Supplementary note: sequential residue swaps in a nanobody modelled against a plant pectate lyase superfamily protein

The target is a pectate lyase superfamily protein domain-containing protein from Asparagus officinalis, and the sequence shown may be one domain of it.

Target, numbered sequentially along the chain: MDPSKFLILSILTLLTHNCSCQSVPSHNEEGHRVVSVDDHFAKGDGATDDSKAFKKAWKETCSSSVSAVLVVPKRRRYLLEQLNFTGPCKSPVTFLIKGTLAAPLNRSEWNDKNRRLWIVFDSVRNLVVKGGGTINGNGHIWWQNSCKRNKTLPCIGAPTALTFVSCNYLRVKNLRIKDSQQFHVVVKDSREVKLSKLFIHAPEKSPNTDGIHLDHASNVVIRNCEIRTGDDCISIWTGSKNVRVHKIFCRNLETWMDPFVTQ

Starting nanobody, numbered the same way: QVKLEESGGGLVQAGGSLRLSCAASGSTSSITDMGWFRQAPGKEREFVADIHLEVGYKYYADSVKGRFTIYRDNYKNTVYLQMNSLKPEDTAVYYCNADDVDVWKQYWGQGTQVTVSS

Modelled complex:
């Protein structure tokens, strides 16, 4: 037997033994802090206002000294008023949306100070938002009362469903975002942004339901998205730069600045 | 092309235990969650348990909390349902379910029968 082959076998045995001891699955699971909105007594019944539970869960998640995951559980529907998820966070955060976030069904549940934005992430570096869940703006209560559809109504701006402001190194992926009150997704004052695998839907006749709106955003990739709304699929404002868009399905009839190739 | 194969069903007396297994094969790298549903005769299929494969977050129906435990293997291709303190009302066909990263796709197993006798 060749002595060099014996040495190789001995090294492999030691490496395999050490790897087994170091690769215990519970260590990988414990490498992240996991916080559920239900741990803060969210009801998830689609009728109870769960905003306070989400605020508390965010505070715990954002203050974690290790990477943390905030979980919105599968098969539950969370009614949320206007919420800000504000950084800086101590460590990277994943917002894992497996269930449904639903906006209020009555315009009277919105106050005049915060009615322009529904869900806001503000100053959160290295944020990941994903999970396959749904963000439902319940936008019909805003569309049927829009001054663009009923000229006897005052022109009052509807909220943007999902806003990221000053969120550098942002990844948003694998979500259903539907029936926004106005814009579905706004990315503002942010750099190093990846948006992917988003399904964004609202009725063709819904007013001002832009899919994705970029405002002073740089180094942005948008890919593998399906956008079917009543307004622009992707709208890029002055101050945004180095924006790459590809593999986008867009069925918008009112798009300006549309970079899409129909497939 | 994901295939889910359940095993571990059978007959057990009330108060007993069973462990169900569900192995995923094929294009499994796209699976995000695996879990279990059940359907008793004449009733609608109902949720039992779910685990997020990457994060490990577990979720249970109220009717099984404290009695059932879902967990996954080291390679995230197999999930288990440990069913303790079984009751006659737990009698059902248990189906493995998996969610794909593509929000339009789910996968279902063929089911395994669990029967709990008095």
């Amino acid at each position: 037997m060749d002595p060099s082959k014996f040495l190789i076998l001995s090294i492999l045995t030691l490496l395999t033994h050490n790897c087994s001891c170091q690769s215990v699955p519970s260590h990988n699971e414990e490498g992240h802090r996991v916080v559920s909105v239900d741990d803060h007594f969210a009801k998830g019944d689609g009728a109870t206002d769960d905003s306070k539970a989400f605020k508390k869960a965010w505070k715990e998640t954002c203050s974690s000294s290790v990477s943390a995951v905030l979980v919105v559980p599968k098969r539950r529907r969370y009614l949320l008023e206007q919420l800000n998820f504000t950084g800086p966070c101590k460590s990277p955060v994943t917002f894992l949306i497996k269930g449904t976030l639903a906006a209020p069904l009555n315009r009277s549940e919105w106050n005049d100070k915060n009615r322009r934005l529904w869900i806001v992430f503000d100053s959160v570096r290295n944020l990941v938002v994903k999970g396959g869940g749904t963000i439902n703006g319940n936008g019909h209560i805003w569309w049927q009362n829009s001054c663009k559809r009923n000229k006897t109504l005052p022109c009052i701006g509807a909220p943007t469903a999902l806003t990221f402001v000053s969120c550098n190194y942002l990844r948003v992926k694998n979500l259903r975002i539907k029936d926004s009150q106005q814009f579905h997704v706004v990315v503002k004052d942010s750099r190093e942004v990846k948006l992917s695998k988003l399904f964004i839907h609202a009725p063709e006749k819904s007013p001002n339901t832009d899919g994705i709106h970029l405002d002073h955003a740089s180094n942005v990739v948008i890919r593998n998205c399906e956008i079917r709304t009543g307004d622009d699929c992707i709208s890029i404002w002055t101050g945004s730069k180095n924006v790459r868009v590809h593999k986008i399905f867009c069925r918008n009839l009112e798009t300006w600045m549309d970079p899409f190739v129909t497939q | 092309q994901v295939k889910l194969e359940e095993s571990g069903g059978g007959l057990v007396q009330a108060g007993g235990s069973l462990r169900l297994s569900c192995a995923a094969s094929g294009s499994t790298s796209s699976i995000t969650d695996m879990g279990w549903f059940r359907q008793a005769p004449g009733k609608e299929r109902e949720f039992v348990a779910d685990i997020h494969l990457e994060v490990g977050y577990k979720y249970y129906a109220d009717s099984v909390k404290g009695r059932f435990t879902i967990y996954r293997d080291n390679y995230k291709n197999t999930v288990y349902l440990q069913m303790n303190s079984l009751k006659p009302e737990d009698t059902a066909v248990y189906y493995c379910n998996a969610d794909d990263v593509d929000v339009w796709k789910q996968y279902w197993g063929q089911g395994t029968q669990v029967t709990v006798s008095s």

Both the structures and the binding effects described here are computed, not measured, and any of them could be wrong.

Round 1 makes the swap tyrosine 59 to phenylalanine, in the second binding loop (CDR2) of the nanobody. It is inferior by the score, so the starting design remains the running best. In that design Tyr59 makes only slight contact with the target's Asp38, Lys74 and Arg76. The phenylalanine variant has no reliably modelled placement, so its own contacts cannot be described. The swap removes a single hydroxyl group, and a plausible inference is that a polar ring edge suits these charged neighbours better than a purely hydrophobic one.

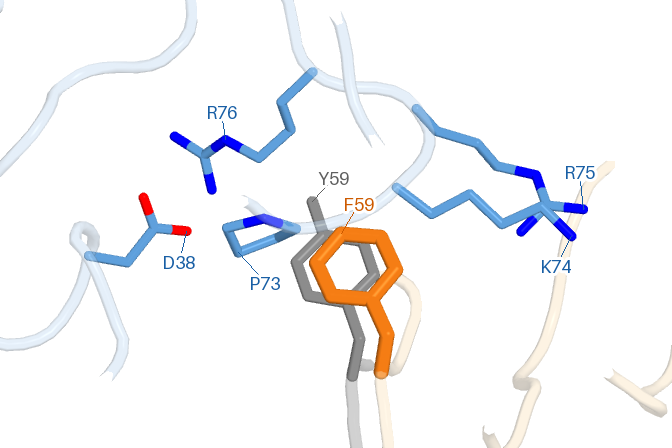
Close-up of tyrosine 59 to phenylalanine, with the old side chain in gray, the new one in orange and target residues Asp38, Pro73, Lys74, Arg75 and Arg76 in blue. These views use one predicted model apiece and draw its polar contacts as dashes; the text follows the consensus of the predictions, so the two can differ.

Round 2 tests valine 55 to tryptophan, also in CDR2. The swap is predicted to be deleterious, and the running best is unchanged. Val55 rests against two target valines, Val34 and Val69, in a small hydrophobic contact between side chains of similar size. With tryptophan the model does not settle on a trustworthy position. The likely reason is bulk: tryptophan is hydrophobic, as the site seems to require, but far larger than the side chain it replaces.

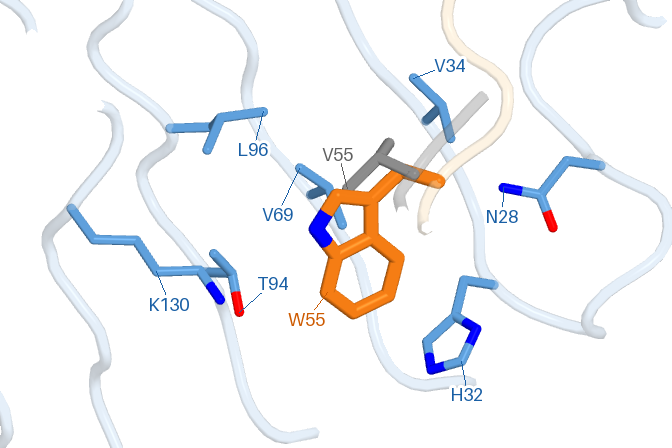
Close-up of valine 55 to tryptophan, with target residues Asn28, His32, Val34, Val69, Thr94, Leu96 and Lys130.

Round 3 turns to the middle of the same loop, with tyrosine 57 to arginine. By the score the variant is inferior, and it is not carried forward. Tyr57 lies against the target's Val34, Ser36, Val71 and Pro73 and also forms a hydrogen bond with Ser36. No dependable pose is found for the arginine. Placing a positive charge among valines and a proline probably costs more than it returns, since none of the residues that Tyr57 touches carries a negative charge to pair with it.

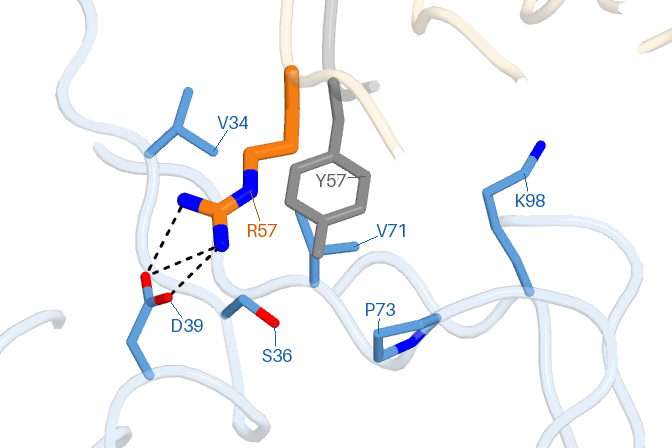
Close-up of tyrosine 57 to arginine, with target residues Val34, Ser36, Asp39, Val71, Pro73 and Lys98.

Round 4 stays at that position with tyrosine 57 to tryptophan. This swap, too, is predicted to be harmful, and the starting design is kept. The contacts at stake are the same: the valines, the proline and the hydrogen bond to the target's Ser36. Tryptophan keeps an aromatic character, yet its placement is again uncertain in the model. Its greater size is the simplest explanation, although without a reliable pose this stays a guess.

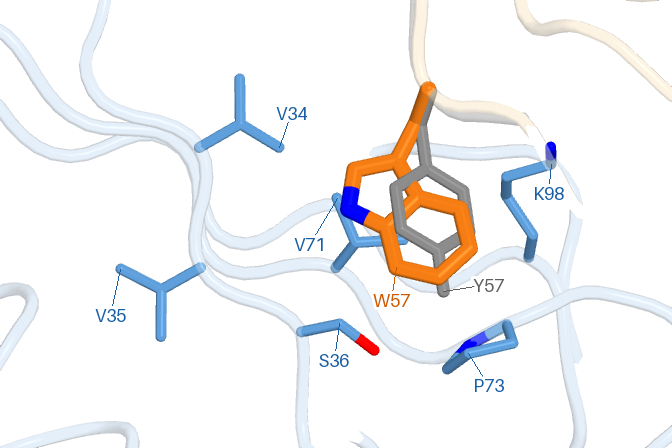
Close-up of tyrosine 57 to tryptophan, with the variant laid onto the earlier design's pose, and target residues Val34, Val35, Ser36, Val71, Pro73 and Lys98.

Round 5 tries the opposite change in size, tyrosine 57 to valine. The outcome is inferior by the score, and the running best stands. Valine is hydrophobic and could in principle sit beside the target's Val34 and Val71, but it has neither the ring nor the hydroxyl of tyrosine. The model gives it no secure position. A side chain this small probably leaves part of the surface that Tyr57 covers without a partner.

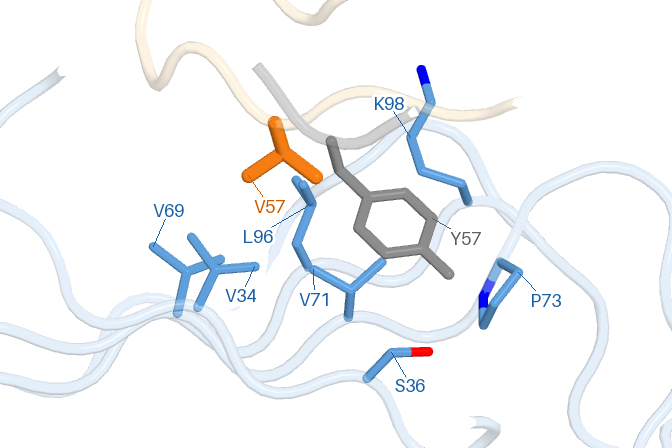
Close-up of tyrosine 57 to valine, with target residues Val34, Ser36, Val69, Val71, Pro73, Leu96 and Lys98.

Round 6 combines two swaps: valine 55 to isoleucine in CDR2 and valine 103 to tyrosine in the third loop, CDR3. The pair is superior by the score, and the double variant becomes the running best. Ile55 keeps its hold on the target's Val69, while the contact with Val34 is no longer seen. Val103 had been touching Gly132 and Arg176, with a hydrogen bond from its backbone to Arg176; Tyr103 has no lasting contact with the target. On paper the interface loses contacts, so they do not explain the predicted gain, and the two swaps cannot be credited separately.

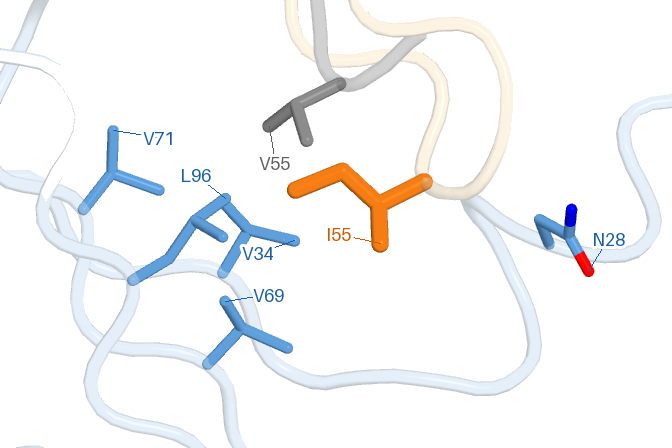
Close-up of valine 55 to isoleucine, with target residues Asn28, Val34, Val69, Val71 and Leu96.

Round 7 introduces valine 101 to asparagine in CDR3. It is predicted to be neutral, and the running best is retained. Val101 makes a side-chain contact with the target's Asn174; in the variant, Asn101 instead forms a hydrogen bond to that same residue through its backbone. One kind of contact replaces another with the same partner, which may be why the polar side chain neither helps nor hurts.

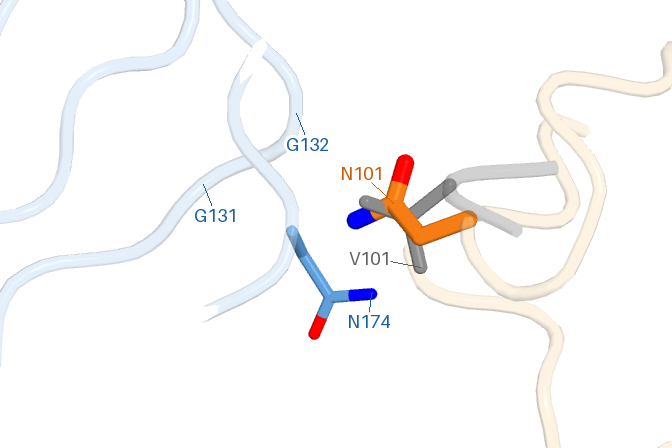
Close-up of valine 101 to asparagine, with target residues Gly131, Gly132 and Asn174.

Round 8 changes two neighbours in the first loop, CDR1: threonine 32 to isoleucine and aspartate 33 to phenylalanine. Together they are predicted to be strongly deleterious, and neither is kept. Asp33 forms a salt bridge with the target's Lys98, and Thr32 lies only loosely near the same lysine. In the variant neither new side chain has a credible placement. Losing a negative charge opposite a lysine is the likeliest cause, but the swaps were made together, so the damage cannot be assigned to position 33 alone.

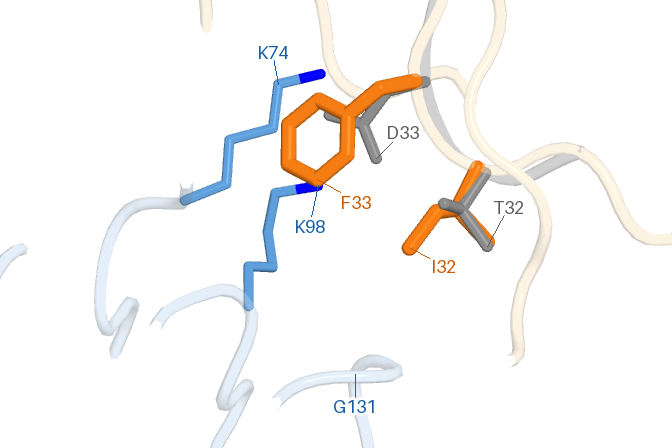
Close-up of threonine 32 to isoleucine and aspartate 33 to phenylalanine, with the variant laid onto the earlier design's pose, and target residues Lys74, Lys98 and Gly131.

Round 9 pairs tyrosine 57 to tryptophan with tyrosine 103 to asparagine. By the score this variant is far inferior, and the running best does not change. Tyr57 is in contact with the target's Val34, Ser36 and Val71 and hydrogen-bonded to Ser36, whereas Tyr103 has no lasting contact to lose. Both replacements lack a reliable pose. The oversized ring at position 57 is a reasonable suspect, given the result of the same swap alone in the starting design, but this pairing does not isolate it.

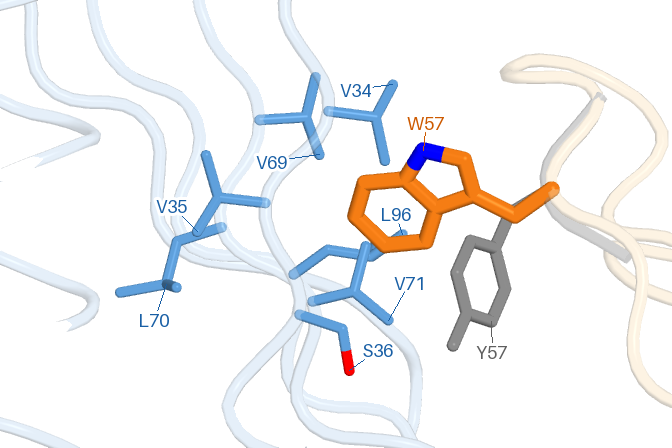
Close-up of tyrosine 57 to tryptophan, with the variant laid onto the earlier design's pose, and target residues Val34, Val35, Ser36, Val69, Leu70, Val71 and Leu96.

Round 10 is a single swap in CDR1, threonine 32 to tyrosine. It is predicted to be harmless but no improvement, so it is not adopted. Thr32 only grazes the target's Lys98, while Tyr32 reaches Gly132 and Asn174. The whole pose moves as well: Asp50 gains a salt bridge with Arg75, and Ile55 gains contacts with Leu96 and Lys130, but Tyr57 loses both its hydrogen bond to Ser36 and its contact there. The gains and losses may roughly cancel.

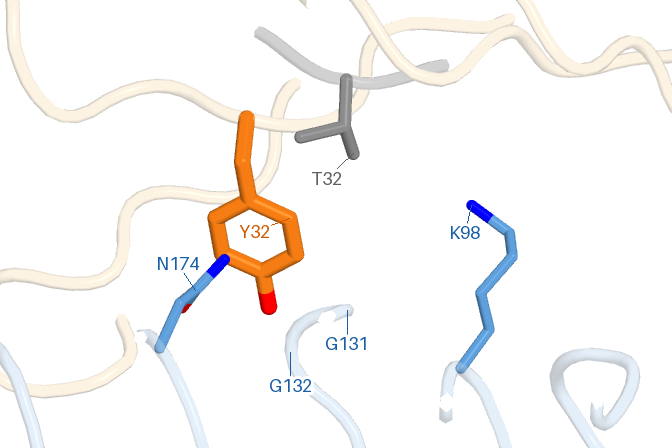
Close-up of threonine 32 to tyrosine, with target residues Lys98, Gly131, Gly132 and Asn174.

Round 11 moves one residue along CDR1, with isoleucine 31 to glutamate. The swap is predicted to be beneficial, and it joins the running best. Ile31 has no lasting contact with the target. Glu31 lies against Lys130 and forms a salt bridge with it, a natural match between opposite charges. The pose shifts too, giving Asp50 a salt bridge with Arg75 and Val101 contacts with Gly131 and Gly132, so the new charge pair may not account for the whole effect.

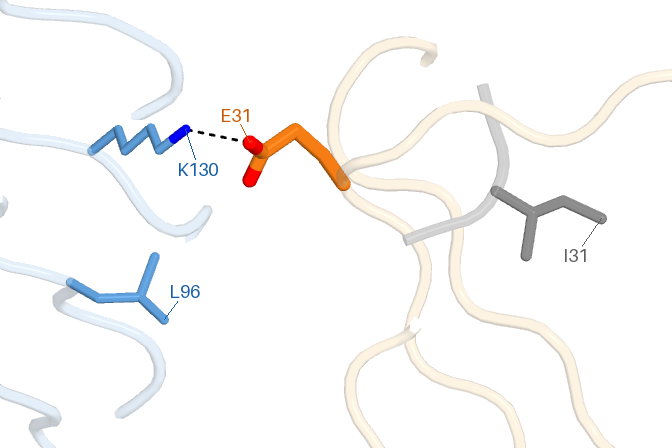
Close-up of isoleucine 31 to glutamate, with the old binder laid onto the new pose, and target residues Leu96 and Lys130.

Round 12 places tyrosine 57 to valine in this updated design. The result is far inferior by the score, and the swap is dropped. Tyr57 here touches the target's Ser36 and Val71; Val57 touches Val34 and Val71. The binder also shifts. Tyr59 gains a contact with Pro73 and the backbone of Val101 a hydrogen bond to Asn174, while Glu54 loses its salt bridge with Lys130 and Asp102 its hydrogen bond to Asn174. Valine can therefore find hydrophobic neighbours, but it is probably too small to hold the loop in its former place.

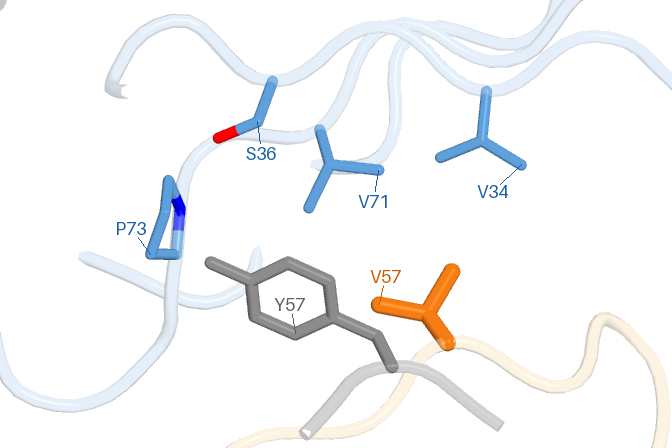
Close-up of tyrosine 57 to valine, with target residues Val34, Ser36, Val71 and Pro73.

Round 13 swaps histidine 52 to phenylalanine in CDR2. It is superior by a wide margin in the predicted ranking and becomes the running best. His52 sits against the target's Lys98 alone; Phe52 covers both Lys74 and Lys98. In CDR3, the backbones of Val101 and Asp102 now form hydrogen bonds to Asn174, and the Trp104 side chain forms one to the backbone of Lys197, while Val101 gives up Gly132 and Asp102 its side-chain bond to Asn174. An uncharged aromatic ring probably lies more comfortably along the lysine side chains than histidine, which can itself carry a positive charge.

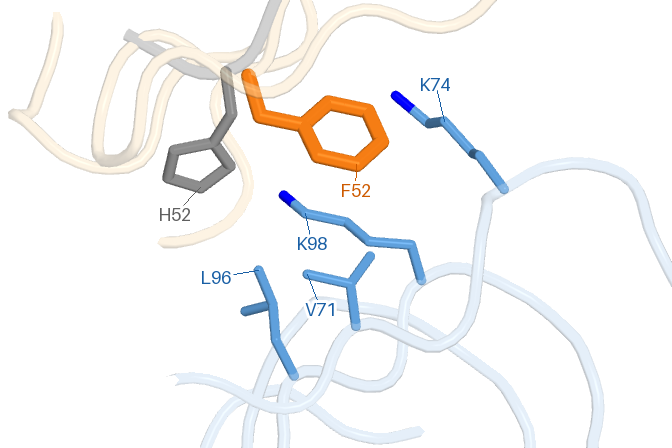
Close-up of histidine 52 to phenylalanine, with target residues Val71, Lys74, Leu96 and Lys98.

Round 14 reverses a charge in CDR3, aspartate 99 to lysine. This is predicted to be strongly harmful, and the running best is kept. Asp99 forms a salt bridge with the target's Lys74; Lys99 has no lasting contact. Nearby, Asp50 loses its salt bridge with Arg75, Tyr57 its hydrogen bond to Ser36, and Phe52 exchanges Lys74 for Leu96, while Tyr59 moves against Lys74. Two positive charges facing each other should repel, which fits the outcome.

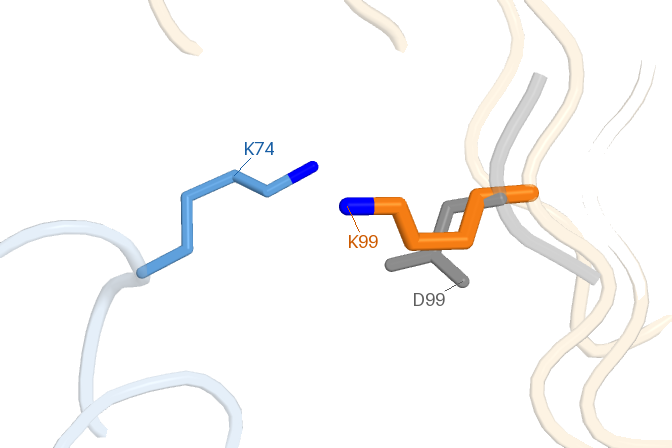
Close-up of aspartate 99 to lysine, with target residue Lys74.

Round 15 joins glutamate 54 to aspartate in CDR2 with tryptophan 104 to phenylalanine in CDR3. The pair is far inferior by the score, and it is discarded. Glu54 has a salt bridge with the target's Lys130, which the shorter Asp54 replaces with a passing contact near Glu30 and Lys130. Trp104 touches Gly132, Asn174, Leu175, Arg176 and Phe199 and bonds to the backbone of Lys197; Phe104 keeps only Asn174, Arg176 and Phe199. Both sites lose something, probably through reduced reach and size, and their shares cannot be separated.

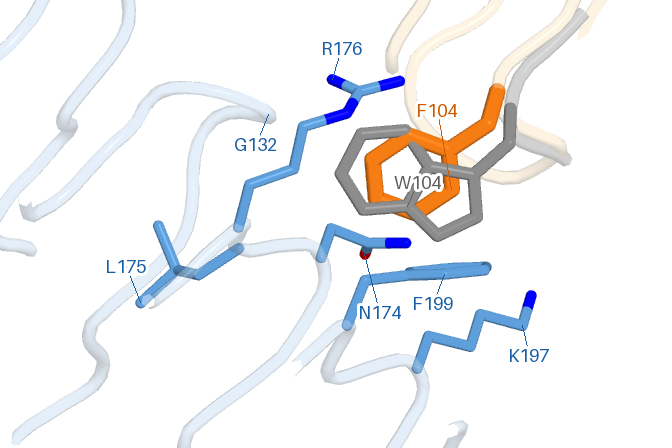
Close-up of tryptophan 104 to phenylalanine, with target residues Gly132, Asn174, Leu175, Arg176, Lys197 and Phe199.

Round 16 makes two swaps in CDR2, phenylalanine 52 to isoleucine and tyrosine 57 to phenylalanine. They are predicted to be neutral together, and the running best is unchanged. Ile52 keeps the target's Lys98 but exchanges Lys74 for Leu96. Phe57 loses the hydrogen bond to Ser36, keeps its contacts with Ser36 and Val71, and adds Pro73. Added hydrophobic contact may offset the missing hydrogen bond, though a gain at one position could also be hiding a loss at the other.

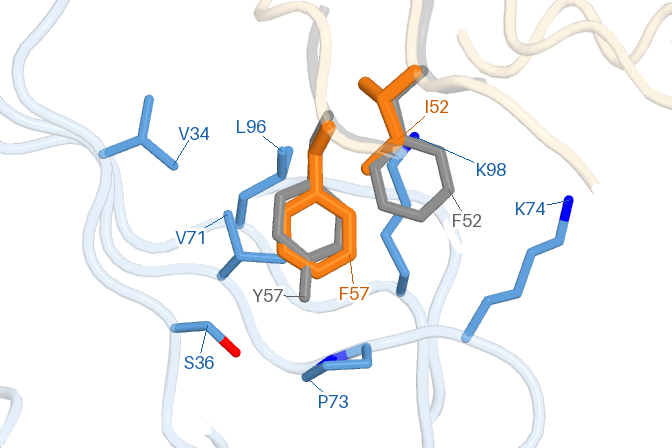
Close-up of phenylalanine 52 to isoleucine and tyrosine 57 to phenylalanine, with target residues Val34, Ser36, Val71, Pro73, Lys74, Leu96 and Lys98.

Round 17 strips position 52 back, with phenylalanine 52 to glycine. The swap is predicted to be highly deleterious and is not taken up. Phe52 covers the target's Lys74 and Lys98; Gly52 has no side chain to do so. The pose shifts, and the hydrogen bonds from the backbones of Val101 and Asp102 to Asn174 disappear, as does the one from Trp104 to the backbone of Lys197. Glu31 and the Asp102 side chain gain hydrogen bonds to Asn174, and Val101 a contact with Gly132, but these evidently do not compensate in the prediction.

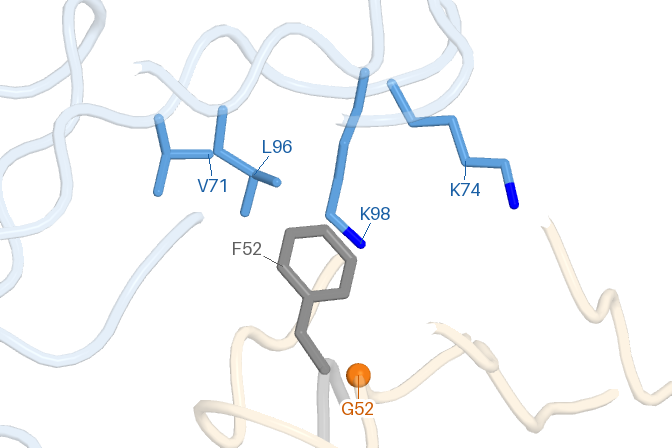
Close-up of phenylalanine 52 to glycine, with target residues Val71, Lys74, Leu96 and Lys98.

The overall best is therefore the design reached in round 13. It differs from the start by isoleucine 31 to glutamate, histidine 52 to phenylalanine, valine 55 to isoleucine and valine 103 to tyrosine, and is predicted to be far superior to it.

Final nanobody: QVKLEESGGGLVQAGGSLRLSCAASGSTSSETDMGWFRQAPGKEREFVADIFLEIGYKYYADSVKGRFTIYRDNYKNTVYLQMNSLKPEDTAVYYCNADDVDYWKQYWGQGTQVTVSS

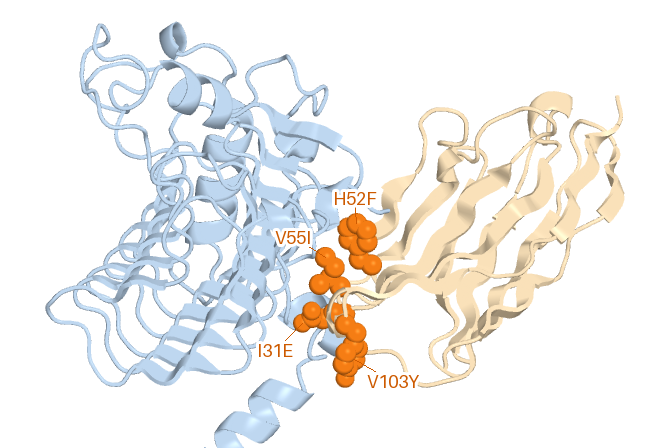
The whole final complex, with the target in pale blue, the binder in pale orange and the side chains that differ from the start as orange spheres.

What this target wants from a binder, as far as the predictions go, is first of all negative charge. Its surface here is rich in lysine and arginine, and the final model answers with Glu31, Asp33, Asp50, Glu54, Asp99 and Asp102. The predictions favor glutamate at position 31 and clearly disfavor lysine at 99. Keeping the acids at 33 and 54 also looks prudent, although each was replaced only alongside another residue.

The second need is a well-sized hydrophobic or aromatic side chain in the middle of CDR2. At position 52 the predictions favor phenylalanine over histidine and strongly over glycine; isoleucine is tolerated, at least beside phenylalanine 57. Position 57 suits a single aromatic ring. Arginine and valine are disfavored there, as is tryptophan, while phenylalanine passes when paired with isoleucine 52, so the tyrosine hydroxyl may not be essential. Position 55 favors a compact aliphatic residue over tryptophan, though the benefit of isoleucine was seen only together with tyrosine 103. At position 59, tyrosine is preferred to phenylalanine.

In CDR3, Trp104 has the broadest set of contacts and is best left alone, with the caution that its replacement was tested only together with a change at 54. Positions 32 and 101 are more forgiving: tyrosine at 32 and asparagine at 101 are each predicted to be neutral. The main things to avoid are positive charge facing the target's lysines, oversized rings at 55 and 57, and side chains too small to cover the surface at 52 and 57.